Interviewer: The target is the HicB-like antitoxin of toxin-antitoxin system domain-containing protein from Planctomycetia.

Target sequence: MSIIEERKGEEVQPTSVEWTALSDLSNPPKFTYECRIYLLREDDGRYSAWLADLPGIASHGSTLNRAVENIKEAFIGALSVYQTRGSEVPWLARPEEKPTDALERWILVDA

Starting minibinder: SKREAFEVAKEVIKAMSQNPSIFASKRQFKRLKGNKEDVSIEEFAKYYFNLFFPPEEFEDLGEYLELFEEFLEEIEKVLN

Predicted starting complex, target first:
């Protein structure tokens, strides 16, 4: 059965053919994660960011771009712990509800 | 087990270091409560804990309460 669906935070399998193109075999490619984030401008002018599909990952920044950079760093940090401990990443079965005034963005994070 | 997942979640929170994520999550929770001046640490801790460990996923409510009390102690250390 062919499944064509948008992937949220799922990793590409290491046996993908792309691994053998021009890559150095001593440095396997990192996985790329597609993350759904919510972004909201706070009353004080700062931006809040948080992952829709993974609990407890949030950040903020003085600009929208800074908040996006900070949420990427937060995700990478959290992912590293789950992977180092051999724990399943607790992806939510349903995304957190998006506040009406928040923006939804999909970002790519190499980890 | 819930205990093992709880220990990992504590480590995740700590590794997101300088607590920028927990402070950002507290700001988000305050907004959900109408931007009231003070949100109690316990109310936030329950909201935040429930993101990781929904109470409906526990067969033993005693286990849920035990882990939440430990979680609350950790959150109080970080926010105080």
């Amino acid at each position: 059965m062919s499944i064509i669906e948008e992937r949220k935070g799922e990793e590409v399998q290491p046996t993908s053919v792309e691994w053998t193109a021009l890559s150095d075999l001593s440095n396997p490619p990192k996985f790329t994660y597609e993350c759904r984030i919510y972004l909201l401008r706070e009353d004080d002018g700062r931006y809040s960011a948080w992952l829709a599909d993974l609990p407890g990952i949030a950040s903020h920044g003085s600009t929208l771009n800074r908040a996006v950079e900070n949420i990427k760093e937060a995700f990478i940090g959290a992912l590293s712990v789950y992977q180092t401990r051999g724990s399943e990443v607790p992806w939510l079965a349903r995304p957190e509800e998006k506040p009406t005034d928040a923006l939804e963005r999909w970002i790519l994070v190499d980890a | 087990s819930k205990r093992e997942a709880f220990e990992v979640a504590k480590e995740v929170i700590k590794a997101m270091s300088q607590n920028p994520s927990i402070f950002a999550s507290k700001r988000q929770f305050k907004r959900l409560k109408g931007n009231k001046e003070d949100v109690s640490i316990e109310e936030f801790a329950k909201y935040y804990f429930n993101l990781f460990f929904p109470p409906e996923e526990f067969e033993d409510l005693g286990e849920y309460l035990e882990l939440f009390e430990e979680f609350l102690e950790e959150i109080e250390k970080v926010l105080n």

All structures and binding effects here are computed, not measured.

What does P20G/R27K do?

Designer: Predicted affinity rises sharply, making this variant the incumbent. In binder helix 2, Arg27 paired with target Asp44 but lay near the target's positive Arg46. Lys27 forms a salt bridge with target Glu42 instead, possibly easing repulsion. Loop residue 20 only grazes target His60, before and after. The binder also repositions, and neither edit can take sole credit.

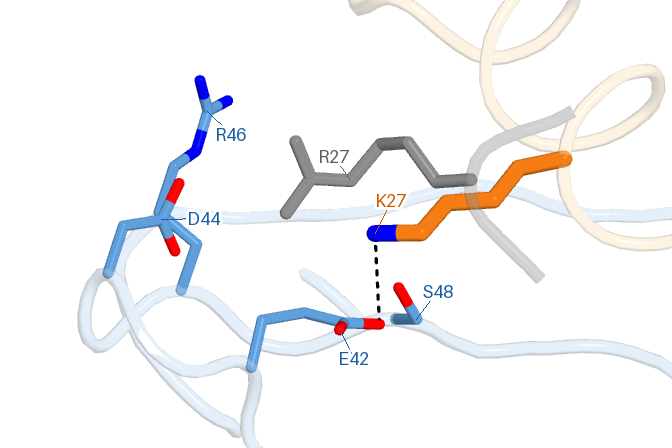
R27K near target Glu42, Asp44 and Arg46, with the old side chain gray, the new one orange and target residues blue. Each close-up shows one of several predicted models, with close polar atoms joined by dashes; the text follows the consensus of the predictions, so the two can differ.

Interviewer: And L51I/F53I?

Designer: It ranks far lower. In helix 3, Ile51 still meets target Pro55 but loses a backbone hydrogen bond to target Tyr82. In the adjoining loop, Ile53 gives up phenylalanine's contacts with target Val81 and Arg85, perhaps for lack of reach.

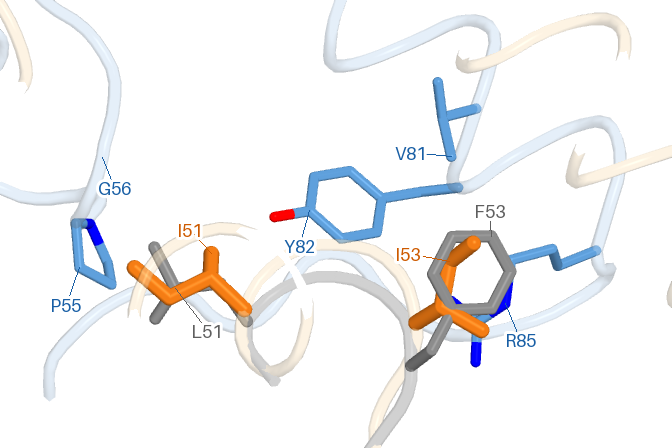
L51I/F53I with target Pro55, Val81, Tyr82 and Arg85.

Interviewer: What about Q28Y/F52R?

Designer: Predicted affinity falls steeply. Binder Tyr28 adds hydrogen bonds to target Trp50 and the Glu97 backbone. But Arg52 abandons the target patch of Ala78, Val81 and Tyr82 that Phe52 covered, and the binder moves. A charge probably suits that nonpolar surface poorly.

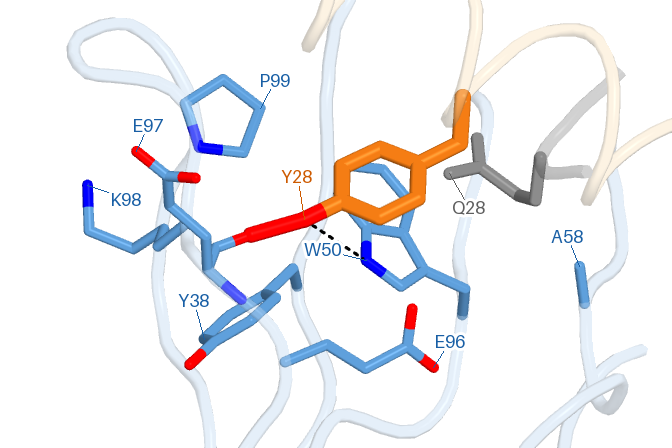
Q28Y among target Trp50, Glu97 and Pro99.

Interviewer: How does Q28V/Y48Q fare?

Designer: It is predicted to be very damaging. Binder Val28 touches target Trp50 and Ala58, while Gln48 retains little of tyrosine's contact with target Gly56. Binder Ser21 also loses its hydrogen bond to the target backbone, which may contribute.

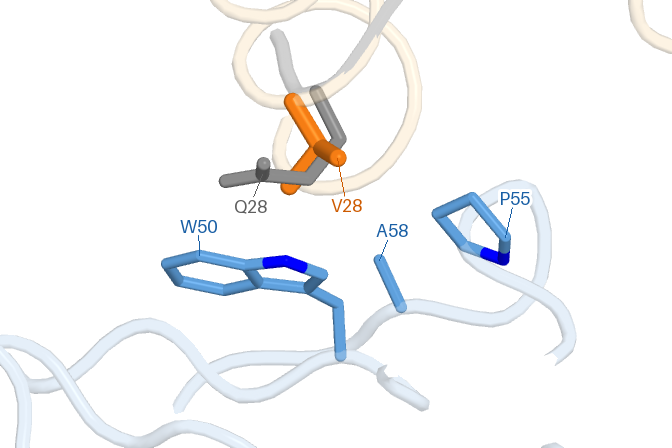
Q28V beside target Trp50, Pro55 and Ala58.

Interviewer: A24M/F53W?

Designer: This variant ranks far lower and docks differently. In helix 2, Ala24 sat against target Ala58 and Ser59, whereas methionine makes only glancing contact. Binder Trp53 finds no lasting partner. Either larger side chain may be hard to accommodate.

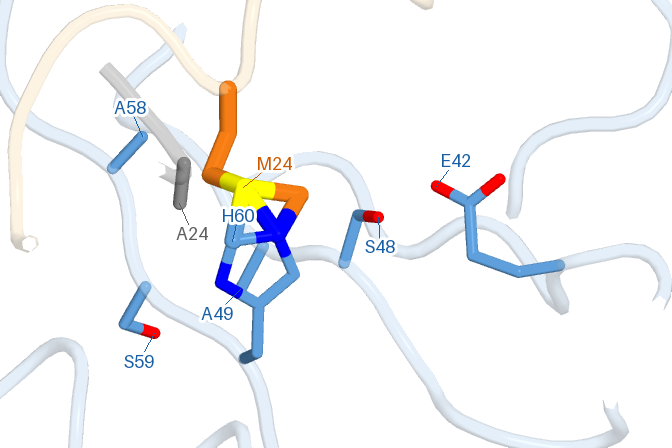
A24M near target Ala58, Ser59 and His60.

Interviewer: What happens with S1H/Q28Y?

Designer: Predicted affinity falls a long way. The binder's first residue stays peripheral. Tyr28 hydrogen-bonds to target Glu96 and the Gly56 backbone, but binder Ser21 and Ser25 lose bonds to the target backbone. The ring seems to gain contacts at its neighbours' expense.

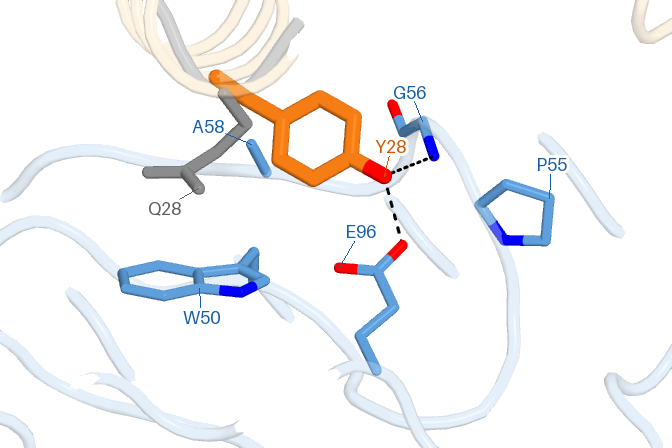
Q28Y with target Trp50, Gly56, Ala58 and Glu96.

Interviewer: And K2F/A5V/A24L/E57M?

Designer: Together they are predicted to be highly damaging. In helix 1, Phe2 makes no lasting contact and Val5 keeps alanine's partners. Loop residue Met57 cannot form glutamate's salt bridge to target Arg85. Binder Ser21 and Ser25 again lose hydrogen bonds, possibly because the bulkier Leu24 displaces helix 2.

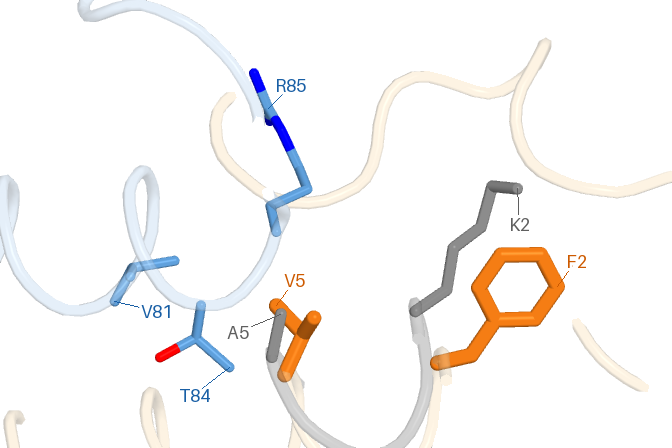
K2F/A5V near target Val81, Thr84 and Arg85.

Interviewer: What about A9K/V12T/L32A/Y47E?

Designer: It ranks far lower, and the binder cannot be placed reliably. Binder Ala9 and Val12 had rested on target Val81 and Gly77, while Leu32 and Tyr47 were marginal. Making that face of helix 1 more polar may hurt, but the cause is unresolved.

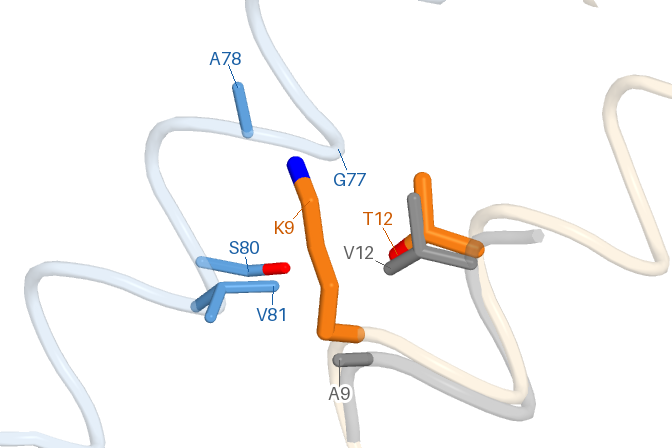
A9K/V12T overlaid on the incumbent's pose, near target Gly77 and Val81.

Interviewer: How about K2L/E4V/L51F/F52M?

Designer: Predicted affinity falls heavily. Binder Leu2 removes a positive charge near target Arg85, Val4 still meets target Thr84, and Phe51 reaches target Leu54 and Pro90. However, position 51 loses its hydrogen bond, and Met52 no longer covers target Ala78, Val81 and Tyr82. Hydrophobicity alone may not satisfy that patch.

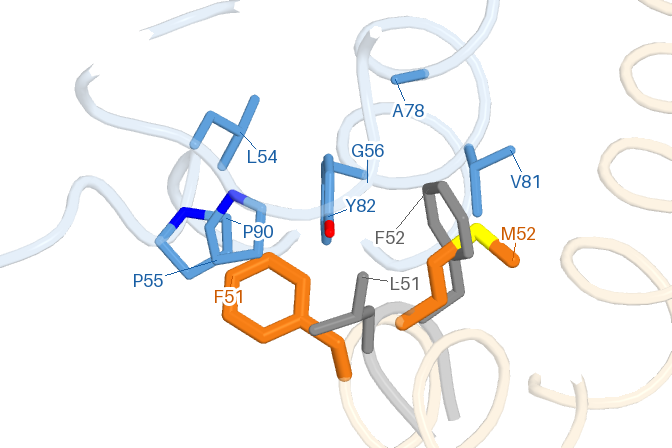
L51F/F52M among target Pro55, Ala78, Val81, Tyr82 and Pro90.

Interviewer: K2M/F53Y?

Designer: That ranks lower. Neither new side chain holds a target contact, and helix 1 resettles as the binder moves. Tyrosine adds only a hydroxyl to Phe53, suggesting a selective site at target Val81 and Arg85, though K2M could contribute.

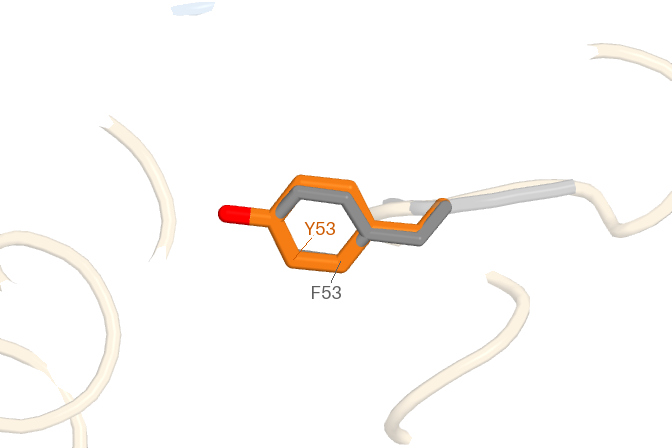
F53Y, with the incumbent overlaid on the variant's pose.

Interviewer: What does A9S/E57G do?

Designer: The pair is predicted to be strongly damaging. The binder slides, and its residue 9 leaves target Val81. Gly57 forfeits the salt bridge to target Arg85 and may also loosen the binder's loop.

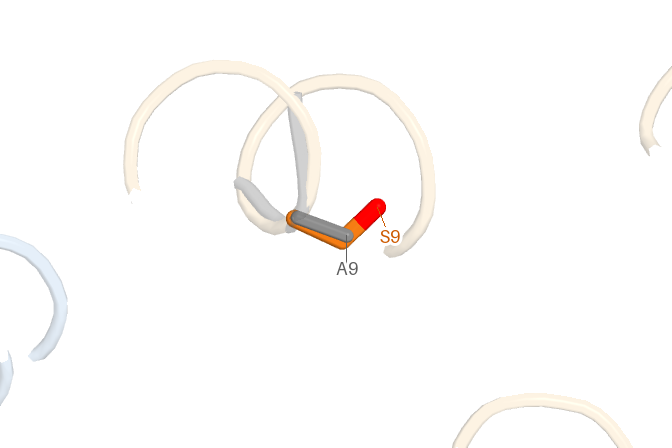
A9S, with the incumbent superimposed on the variant's pose.

Interviewer: And S21L/A24I/Y47F/L51W?

Designer: It ranks much lower. In an altered pose, binder Trp51 spreads across the target surface around Trp50 and hydrogen-bonds to target Glu96. Yet Leu21 loses serine's bonds to target Ala58 and Ser59, Ile24 hardly engages, and Phe47 sits clear. The larger ring apparently cannot compensate for dislodging helix 2.

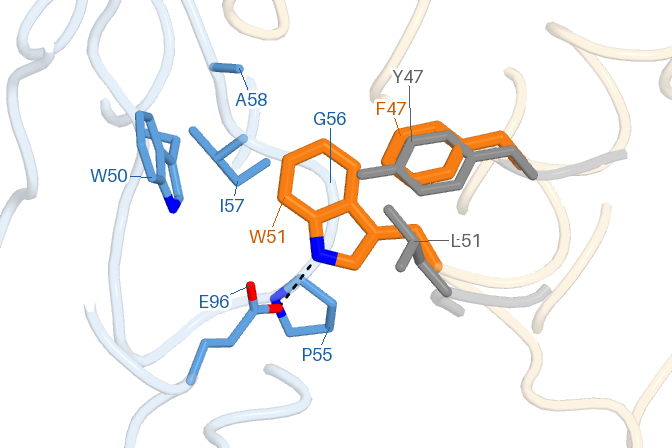
Y47F/L51W near target Trp50, Pro55 and Glu96, with the incumbent overlaid on the new pose.

Interviewer: What about A9S/A15I/F23E/Y48F?

Designer: Predicted affinity rises, and this becomes the incumbent. Binder Ser9 keeps contact with target Val81, Ile15 brushes target Glu73, Glu23 has no stable partner, and Phe48 eases away from target Gly56. Binder Asn19 gains a hydrogen bond to Glu73, but the contacts offer little other explanation. Since serine is acceptable at 9 here, E57G looks the likelier problem in A9S/E57G.

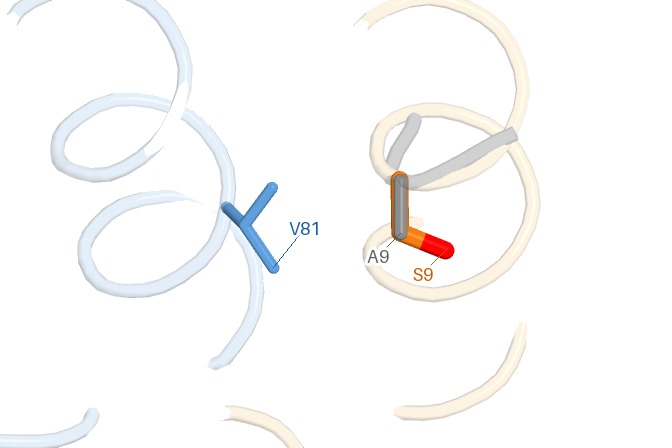
A9S beside target Val81.

Interviewer: How does E4Q/I15T/A24G/S25A compare?

Designer: It is predicted to be tolerated, ranking about level, so the incumbent stays. Binder positions 4 and 15 are peripheral. Gly24 makes less contact, and Ala25 trades hydrogen bonds to the target backbone for simple contact with target Gly56. A new backbone bond from binder Gly20 to target His60 may offset this.

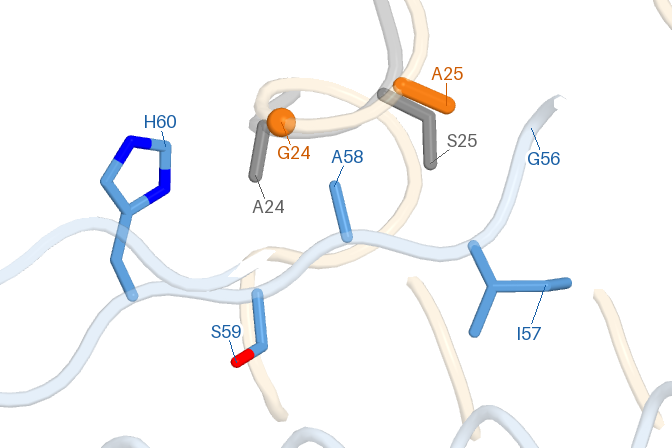
A24G/S25A along target Gly56, Ala58, Ser59 and His60.

Interviewer: And Q28L/L32E?

Designer: The pair is predicted to be advantageous and is carried into a new incumbent. Binder Leu28 gives up glutamine's hydrogen bond to target Glu96 but nestles against target Trp50, Gly56 and Ala58, a plausible nonpolar fit. Binder Glu32 approaches the similarly charged Glu96, which looks unfavorable, but the two effects are not separated.

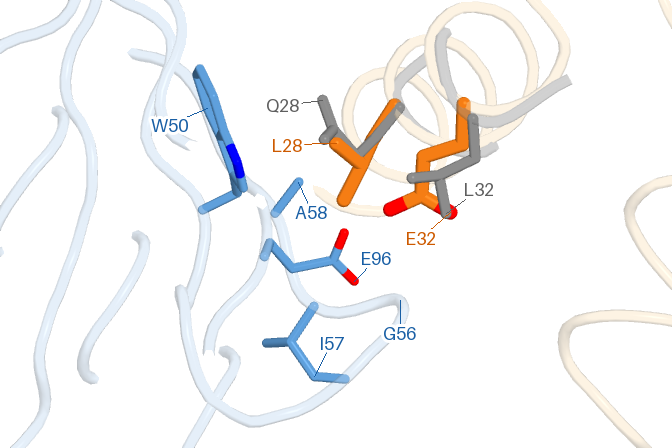
Q28L/L32E with target Trp50, Gly56, Ala58 and Glu96.

Interviewer: What happens with L28P/F53L?

Designer: Predicted affinity falls drastically, and no dependable binding arrangement emerges. Proline may distort helix 2 where it meets target Trp50, while Leu53 removes the ring that lay against target Val81 and Arg85.

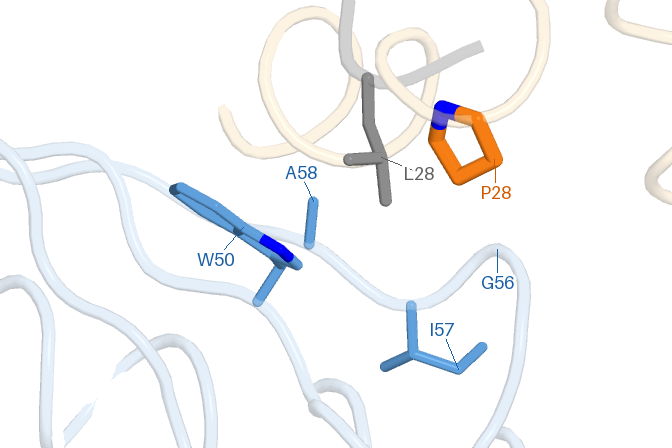
L28P overlaid on the incumbent's pose, near target Trp50, Gly56 and Ala58.

Interviewer: V12H/F53E?

Designer: It ranks far lower, despite new polar contacts. Binder His12 hydrogen-bonds to the backbone of target Gly77 and Ala78. Glu53 pairs with target Arg85 but leaves target Val81, and helix 1 loses contacts with target Ser80 and Thr84. The lost close fit may outweigh those bonds.

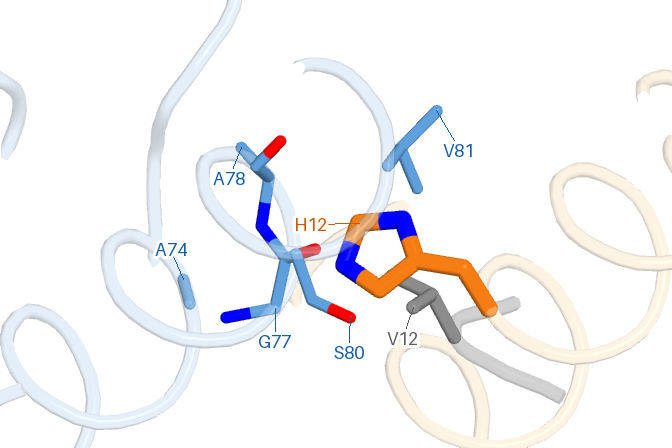
V12H among target Gly77, Ala78 and Val81.

Interviewer: How about E4D/R31Q?

Designer: Predicted affinity is essentially unchanged, and the incumbent stays. The shorter binder Asp4 only skims target Thr84, and Gln31 drops arginine's faint contacts with target Leu40 and Trp50. The incumbent's salt bridge from Glu23 to target Arg46 also goes, perhaps balanced by binder Ser21 bonding to target Ser59.

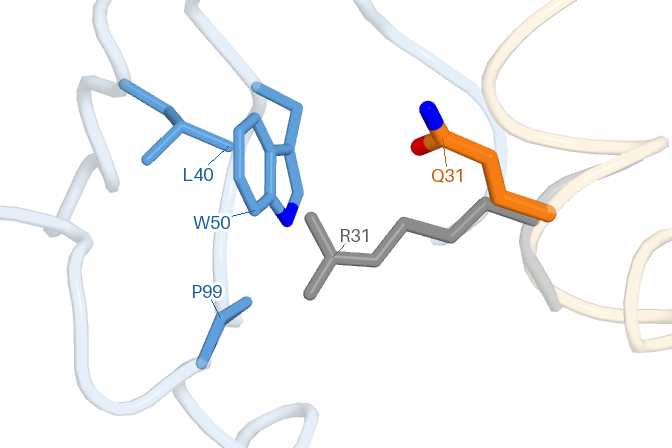
R31Q near target Leu40, Trp50 and Pro99.

Interviewer: And V8L/F52K?

Designer: It is predicted to be severely damaging, leaving the binder's placement uncertain. Binder Val8 had fitted against target Ser80, Val81 and Thr84, where leucine may crowd. Lys52, like arginine earlier, substitutes a charge for the ring on the target's nonpolar patch.

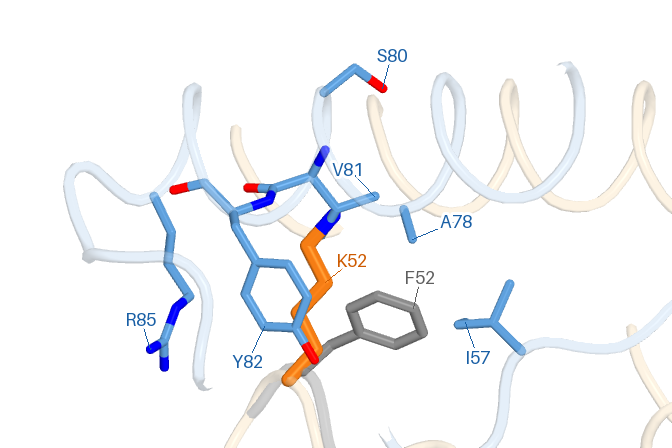
F52K overlaid on the incumbent's pose, near target Ala78, Val81 and Tyr82.

Interviewer: Which design ranks highest overall?

Designer: The one carrying A9S/A15I/P20G/F23E/R27K/Q28L/L32E/Y48F, with predicted affinity far above the start.

Its sequence: SKREAFEVSKEVIKIMSQNGSIEASKKLFKREKGNKEDVSIEEFAKYFFNLFFPPEEFEDLGEYLELFEEFLEEIEKVLN

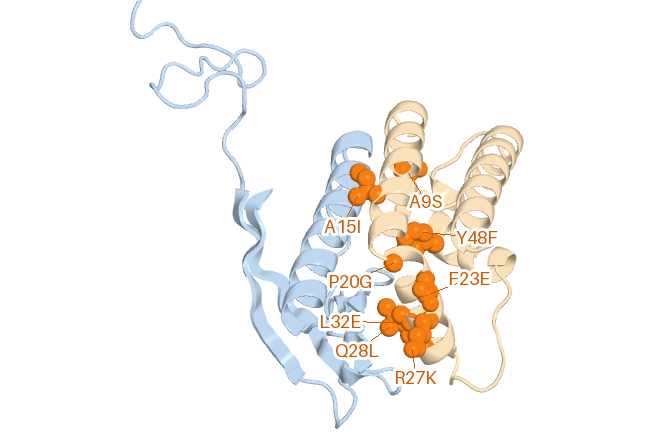
The whole final complex, with the target pale blue, the binder pale orange and side chains that differ from the start as orange spheres.

Interviewer: What does this target want from a binder?

Designer: The predictions favor covering two surfaces, though edits came in groups, so individual preferences are inferred. Along the target helix from Ala74 to Arg85, they favor compact binder residues at 5, 8, 9 and 12, leucine at 51, phenylalanines at 52 and 53, and Glu57 to pair with target Arg85.

Around the target strand at Ala58 to His60, they favor a hydrogen-bonding binder Ser21 and small residues at 24 and 25, with Lys27 facing target Glu42 and Leu28 against target Trp50. Binder positions 4, 15 and 31 appear more forgiving.

They disfavor bulk at binder position 24, tyrosine or proline at 28, replacing Phe52 or Phe53, and removing the charge at 57. New contacts seldom help when established ones are displaced to make them.